# A nanobody against a HEAT repeat protein, one side chain after another

The starting design is a nanobody that sits across several helices of its target, a HEAT repeat domain-containing protein. Every structure and outcome here is a computed prediction, and none has been measured in the lab.

Target sequence: MSGPDIPLQAFAALLHSDNVATVCRALNMYQVAASYTRLSGGNPLEPLGGEVRLVAREILSRPPVEADEEIRAGFDHLSALNVLTSLAEPEDAELIARVLESTEDEQIRAVATLAAAAVRNQ

Starting nanobody: EVQLVESGGGLVQPGRSLTLSCAASGFTFSNALMGWYRQAPGKQRELVAAIDLDFTFYADSVKGRFTISRDNAKNSIYLQMNSLRPEDTALYYCAAQLLLDSFIFYWGQGTQVTVSS

The two are predicted to dock like this:
């Protein structure tokens, strides 16, 4: 017996960090866990999916982060859009569209296009 | 150039242990989400374990038997596999996702683990 305690508390702490790179890591961990669901059974982070979506929406409501030695410009938007490819609801469409209209980043445009498609296919 | 080199696979009897290692280069190691995946013949590749910071994930089938660990000083991750079973037989891949640039996973060549009487 050597597994961790409930990972949800540790994950929630990352998700609500005041360090944007840490939040992005949490978003990316969620998307890895979502891929795990499709391959191996349940997503262990699924109970926090609604919270992850709300954090992603908050990020997209602000200007994208500027680059520093740890994180590239706009990686917060990129990470938020990535989880929305799995988590988007119909009311997210306008926010995603605003990102598509404003971005000059090809990676952000590509992921936002996927997130928009996910909304349309609900 | 991103490189991931696995080692430590082999043929072992059920109930025995192995430790897999993955040495990484060509990126800032501490900024990568790292993991072990496996693929058995005729099956899709599946996540075994993943680690970023001190946060770990395990497939249900290996939880309690396998432990992922990370050594940033050696740019390496490890998978301690205890109580091995025939269904753990697979090609084991090290994978990296670079959190600062893209969501593209980089893969090693794989190391074979065979658990057989």
């Amino acid at each position: 017996m050597s597994g961790p305690d409930i990972p949800l508390q540790a994950f929630a702490a990352l998700l609500h960090s005041d360090n944007v790179a840490t939040v992005c890591r949490a978003l990316n961990m969620y998307q890895v866990a979502a891929s795990y669901t499709r391959l191996s059974g349940g997503n262990p982070l699924e109970p926090l999916g609604g919270e992850v979506r709300l954090v992603a929406r908050e990020i997209l409501s602000r200007p994208p982060v500027e680059a520093d030695e740890e994180i590239r410009a706009g990686f917060d938007h990129l990470s938020a859009l990535n989880v929305l490819t799995s988590l988007a609801e119909p009311e997210d469409a306008e926010l995603i569209a605003r990102v598509l209209e404003s971005t000059e980043d090809e990676q952000i445009r590509a992921v936002a296009t996927l997130a928009a498609a996910a909304v349309r296919n609900q | 150039e991103v490189q991931l080199v696995e080692s430590g696979g082999g043929l072992v009897q059920p109930g025995r242990s192995l430790t897999l290692s993955c040495a990484a280069s060509g990126f800032t190691f501490s900024n990568a989400l790292m993991g072990w995946y496996r693929q058995a013949p005729g099956k899709q590749r599946e996540l075994v374990a993943a680690i970023d910071l001190d946060f770990t994930f395990y497939a249900d089938s290996v939880k309690g038997r396998f432990t992922i660990s990370r050594d940033n000083a050696k740019n390496s991750i490890y998978l301690q596999m205890n109580s091995l079973r025939p269904e753990d037989t697979a090609l084991y891949y090290c994978a990296a996702q670079l959190l600062l640039d893209s969501f593209i996973f980089y893969w090693g060549q794989g190391t074979q683990v065979t658990v057989s009487s």

Residues are numbered sequentially along each chain, without an antibody numbering scheme. In the nanobody's CDR1 loop, Ser30 and Asn31 hydrogen-bond to target Arg25, while Leu33 rests on target Met29 and Val32. In CDR2, Asp52 forms a salt bridge with that same arginine, and Leu53, Phe55 and Phe57 add nonpolar contacts. In CDR3, Leu99, Leu100 and Phe103 reach target Phe75, Ile71 and Leu78, respectively. Framework Leu47 leans on target Tyr36.

All swaps are in the nanobody. Each mutant is built from the running best and compared with it.

## CDR2's nonpolar side chains

The first mutant is F55W. Predicted verdict: a loss. Phe55 nestles among target Pro7, Ala10, Phe11, Leu14 and Met29, and tryptophan's double ring may be too bulky for that patch. The mutant has no reliable pose to confirm this.

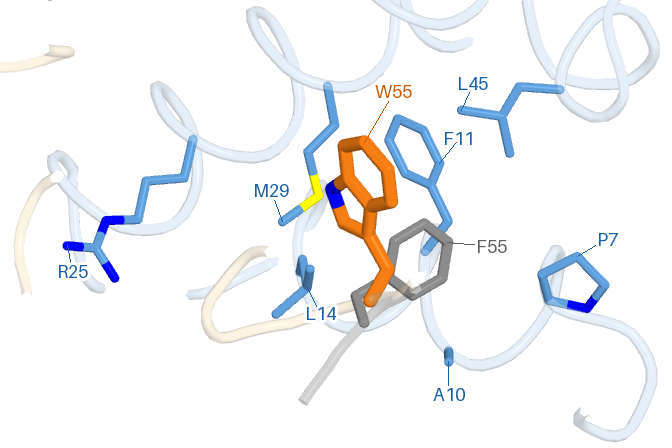
F55W laid onto the earlier pose, with the old side chain gray, the new one orange and target residues, including Phe11, Leu14 and Met29, blue. The close-ups each come from a single predicted structure, whose polar contacts are dashed; the description keeps to bonds found in a majority of the models.

For L53Q with F103R, the predicted outcome is a loss of affinity. Leu53 lies against target Arg25, and Phe103 against target Leu78 and Asn82. Both replacements are polar and could spoil that packing, but the mutant's placement is uncertain and neither swap can be singled out.

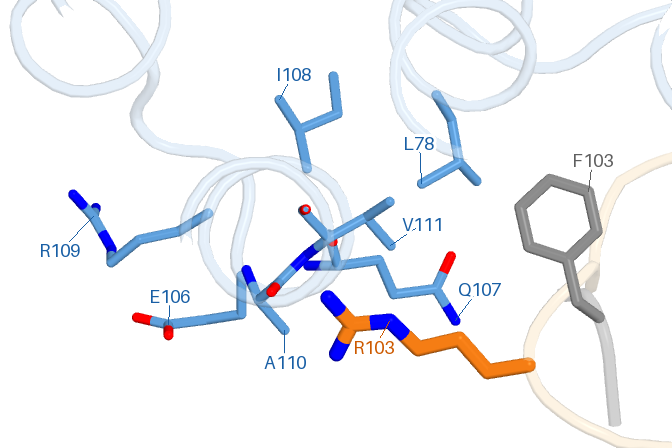
F103R laid onto the earlier pose, near target Leu78, Gln107 and Val111.

The F57I mutant looks like a large improvement in predicted binding. Phe57 touches target Ala33, Pro44 and Leu45; isoleucine trades the proline for target Met29. Next door, binder Thr56 gains hydrogen bonds to the target backbone at Pro4 and Ile6, though binder Phe55 sheds some packing. A compact, branched side chain probably fits better against this helix. This becomes the running best.

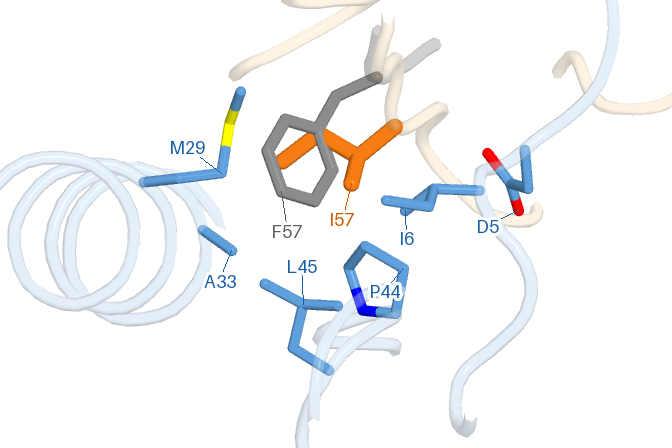
F57I among target Met29, Ala33, Pro44 and Leu45.

## CDR1 and the edges of the interface

Next is S30K with L33V. Predicted verdict: a loss. Lys30 keeps the backbone hydrogen bond to target Arg25, and Val33 still meets target Met29 and Val32. However, binder Leu47 loses its hold on target Tyr36. The shorter valine may change how the framework sits, though either swap could be responsible.

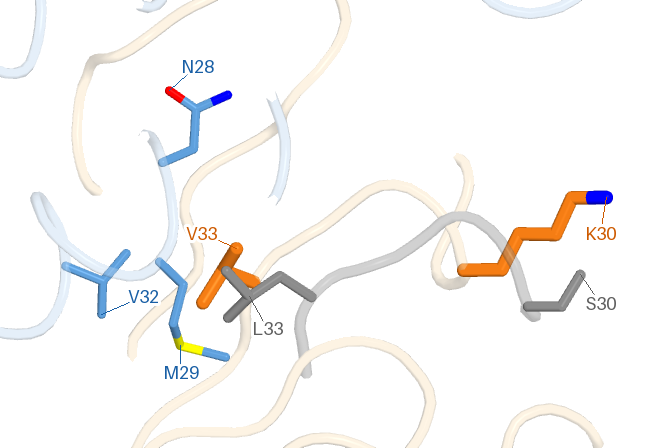
L33V and S30K, with target Asn28, Met29 and Val32.

For T56S with D101E, the prediction is a gain of affinity. Ser56 gives up threonine's hydrogen bonds to target Pro4 and Ile6. Glu101, like the aspartate before it, only grazes target Arg72 and Phe75, now brushing target Gln107 too. Binder Leu100 picks up target Glu70, but the contacts offer no clear explanation. Both swaps join the running best.

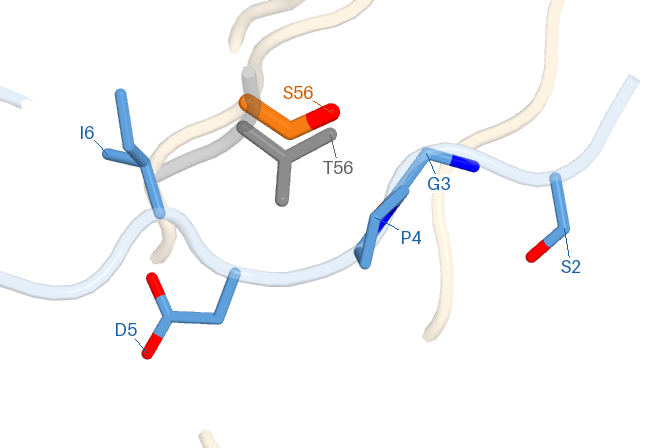
T56S beside the target stretch from Ser2 to Ile6.

Honestly, L33V with S56Q looks like a big step backward in predicted binding. Val33 keeps leucine's partners, and Gln56 restores a backbone hydrogen bond to target Ile6. As in the other valine mutant, binder Tyr37 and Leu47 lose their packing on target Val32 and Tyr36. That casts suspicion on L33V without isolating it.

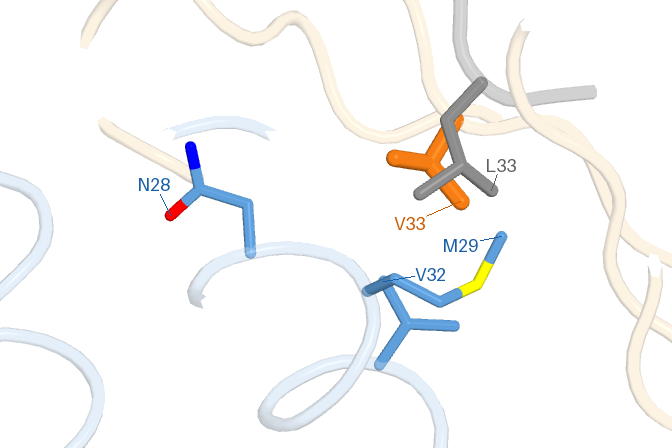
L33V against target Asn28, Met29 and Val32.

Now E101D goes in alone. Predicted verdict: neutral. Aspartate makes no lasting contact where glutamate made only glancing ones, and binder Leu100 loses a backbone hydrogen bond to target Arg72. Since undoing D101E matters so little, T56S probably supplied the earlier gain. The running best keeps Glu101.

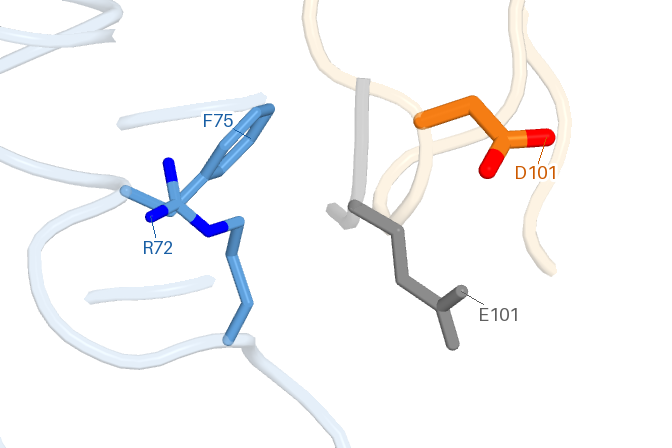
E101D near target Arg72 and Phe75.

For A50V with S56T, the predicted outcome is weaker binding. Ala50 just brushes target Met29, whereas valine presses on target Val32. Thr56 skims target Asp5 and Ile6 without recovering its hydrogen bonds. Crowding at position 50, the loss of Ser56, or both could be the cause.

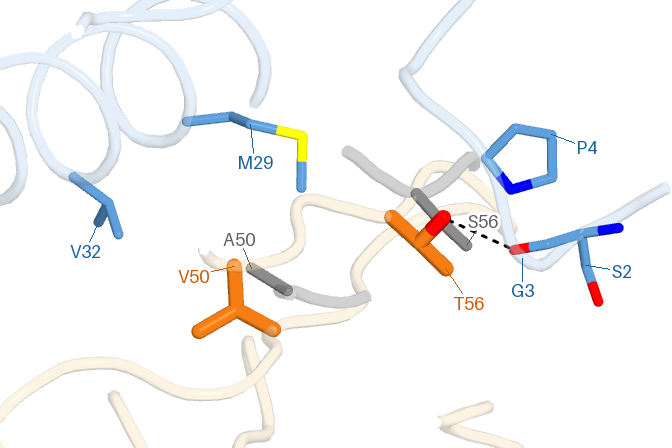
A50V and S56T, with target Pro4, Met29 and Val32.

## Across CDR3 and CDR2

The S102W mutant looks like a wash in the prediction. Serine hardly reaches target Phe75, while tryptophan spreads over it and target Asn28, Leu78, Ser79 and Asn82. Losses elsewhere may offset this, including binder Leu100's hydrogen bond to target Arg72. A bigger footprint need not help, and Ser102 stays.

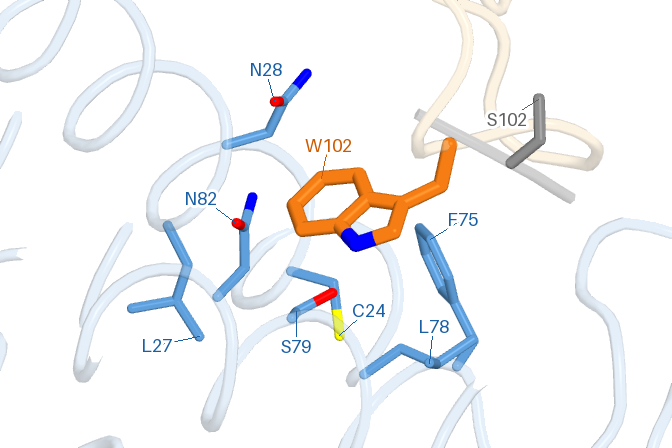
S102W beside target Asn28, Phe75, Leu78 and Asn82.

Then comes D52M. Predicted verdict: a heavy loss. Asp52 pairs its negative charge with target Arg25, and uncharged methionine cannot replace that salt bridge. This is the likely cause, although the mutant yields no trustworthy pose.

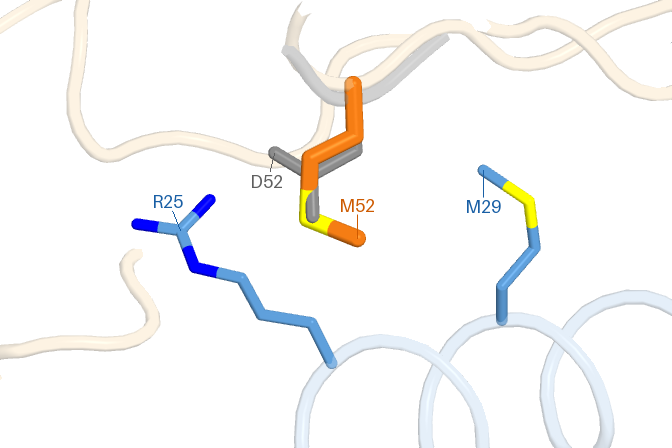
D52M laid onto the earlier pose, by target Arg25 and Met29.

For I57F with F103S, the prediction is a large loss of affinity. Phe57 keeps target Met29 and Ala33 but lets go of Pro44 and Leu45, which isoleucine reaches in the running best. Ser103 retains only a trace of phenylalanine's broad contact around target Phe75, Leu78 and Asn82. Both swaps remove nonpolar packing, so both may contribute.

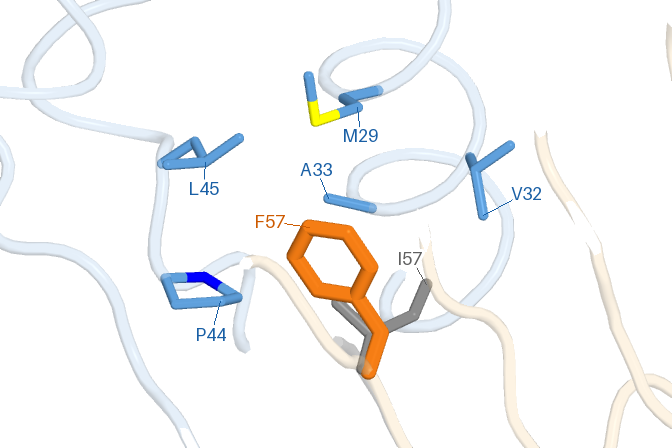
I57F, with the old binder laid onto the new pose, near target Met29, Ala33, Pro44 and Leu45.

The I51S and L53D mutant looks like a major setback for predicted binding. Ile51 scarcely meets target Met29, and Leu53 lies along target Arg25. An aspartate might seem a natural partner for arginine, but it sacrifices nonpolar surface, while Ser51 may loosen the binder's own loop. Without a dependable pose, these remain guesses.

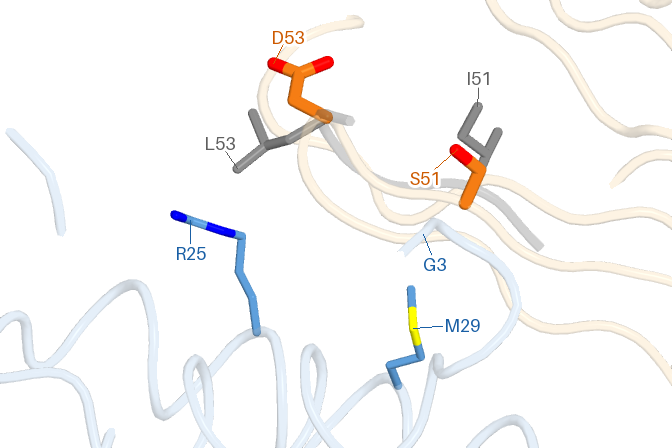
I51S and L53D, with target Gly3, Arg25 and Met29.

Next up is S56M. Predicted verdict: neutral. Serine has no stable partner, whereas methionine lies on target Ser2 and Gly3 and makes a backbone hydrogen bond with target Ile6. This end of the target may be too flexible to reward extra contact. Ser56 stays.

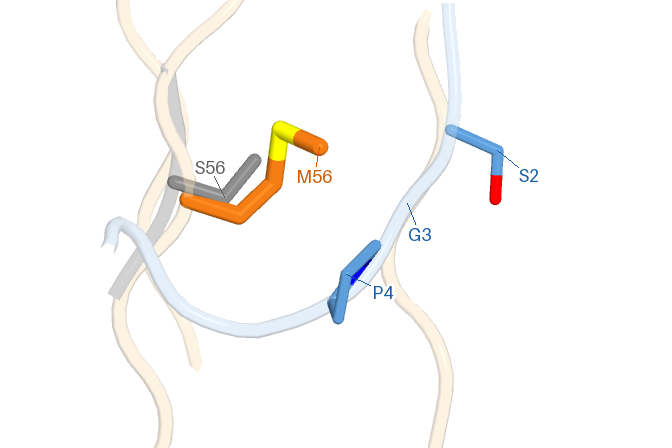
S56M beside target Ser2, Gly3 and Pro4.

For L100M, the predicted outcome is no real change in affinity. Both side chains touch target Ala21, Arg25, Glu70, Ile71 and Phe75, although the mutant lacks the backbone hydrogen bond to target Arg72. The site seems to accept either medium-sized nonpolar residue, and the running best keeps leucine.

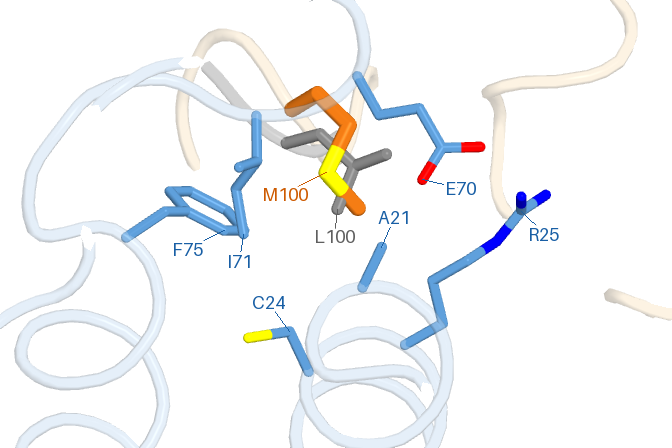
L100M among target Ala21, Arg25, Ile71 and Phe75.

Honestly, F105K looks like a step backward in the prediction. Phe105 covers target Val32, while lysine shifts to target Tyr36. Binder Tyr37 also leaves that valine as binder Leu47 moves in. A charged side chain is probably a poorer cover for this nonpolar spot.

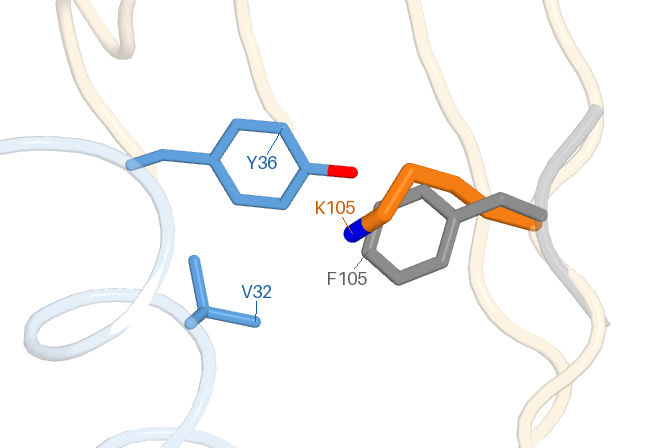
F105K near target Val32 and Tyr36.

L99R and E101I go in together. Predicted verdict: a loss. Leu99 rests on target Arg25 and Asn28, but arginine finds no lasting contact there, perhaps because the two positive charges repel. Ile101 remains as peripheral as glutamate, making L99R the likelier, though unproven, cause.

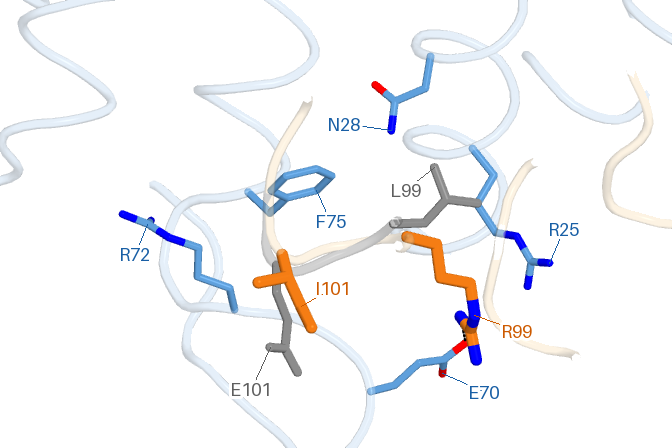
L99R and E101I, with target Arg25, Asn28, Arg72 and Phe75.

## Around the target's Arg25 helix and the loop beyond

For Y58D, predicted affinity is about unchanged. Tyrosine and aspartate both merely graze target Pro44, though binder Ile57 loses touch with target Ala33. So marginal a position can apparently tolerate very different chemistry. Tyr58 stays.

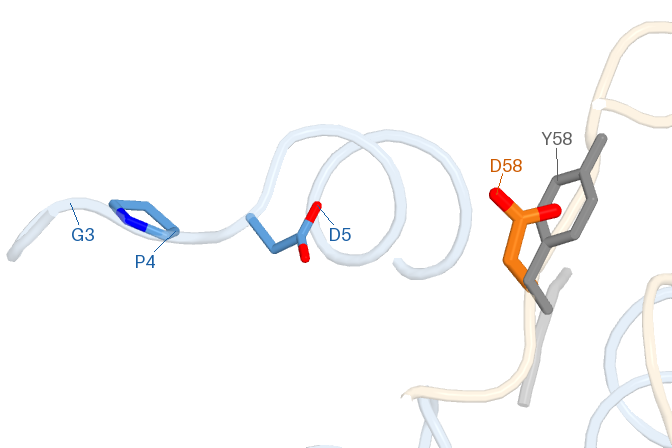
Y58D near target Gly3, Pro4 and Asp5.

The L33I mutant looks like a large improvement in predicted binding. Isoleucine keeps target Met29 and Val32 and adds target Asn28. Binder Asn31 regains its hydrogen bond to target Arg25, binder Ala50 settles on target Met29, and the backbone of binder Phe103 bonds to target Gln107. Isoleucine is leucine's size but branches nearer the backbone, so shape probably explains the gain; valine branches the same way but is a carbon short. This becomes the running best.

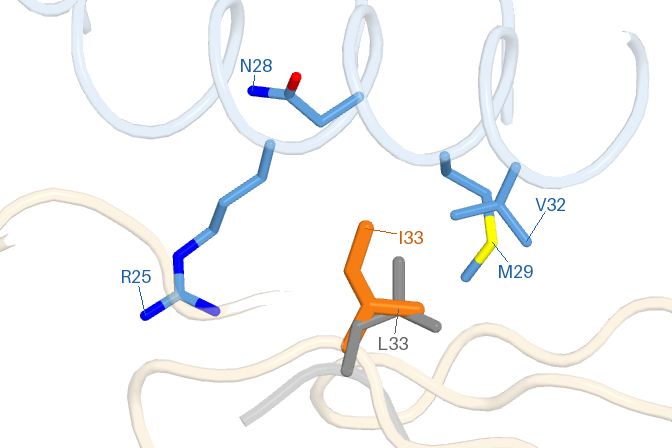
L33I against target Arg25, Asn28, Met29 and Val32.

Now consider L53W. Predicted verdict: a heavy loss. Tryptophan keeps leucine's contact with target Arg25 and adds target Thr22, so the contacts alone do not explain the drop. Its bulk may disturb the polar bonds around the arginine. Leu53 stays.

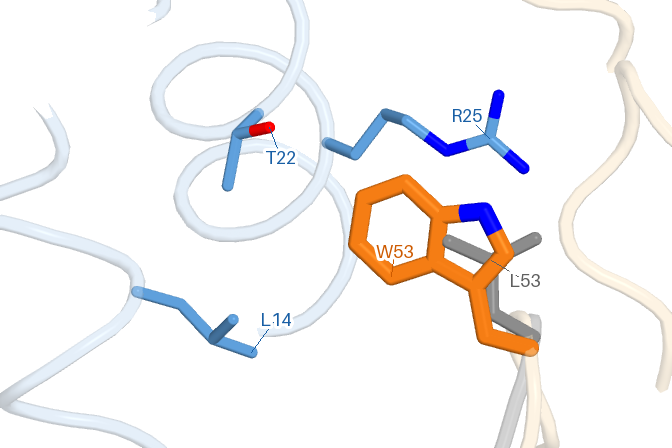
L53W near target Leu14, Thr22 and Arg25.

## The whole interface

The best design overall carries L33I, T56S, F57I and D101E. It ranks far above the start in predicted binding, and its interface is modelled with confidence.

Final nanobody: EVQLVESGGGLVQPGRSLTLSCAASGFTFSNAIMGWYRQAPGKQRELVAAIDLDFSIYADSVKGRFTISRDNAKNSIYLQMNSLRPEDTALYYCAAQLLLESFIFYWGQGTQVTVSS

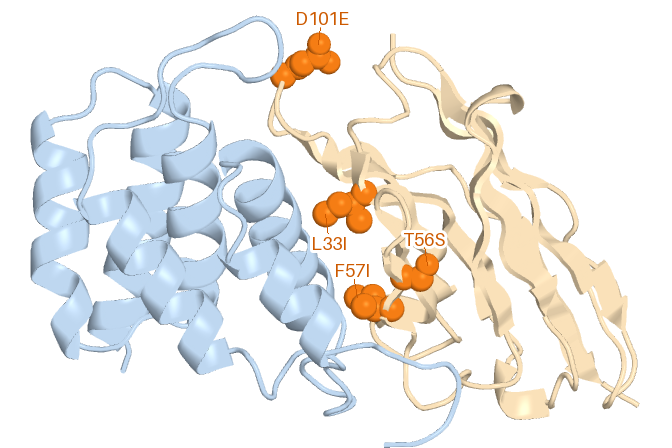
The final complex, with the target pale blue, the binder pale orange and the side chains that differ from the start as orange spheres.

The predictions favor a binder that closely fits the target helix running through Arg25, Met29 and Val32. Isoleucine is preferred at binder positions 33 and 57, where single swaps bring the largest gains. Target Arg25 is best served by an acidic side chain at binder position 52, hydrogen bonds from CDR1, and leucines at positions 53 and 99.

Around this core, the favored binder keeps Phe55 on the nonpolar patch at target Phe11 and Leu14, Phe103 over target Phe75 and Leu78, and Phe105 in preference to lysine. Framework Leu47 stays against target Tyr36. Binder position 100 accepts leucine or methionine, position 56 accepts serine or methionine, and positions 58, 101 and 102 tolerate the single swaps tried.

The predictions argue against tryptophan at binder positions 53 and 55, and against removing the charge at 52. Less directly, from paired swaps, they disfavor valine at 33 and polar or charged residues at 53, 99 and 103. On this target, they reward matching shape and charge more than simply adding contact.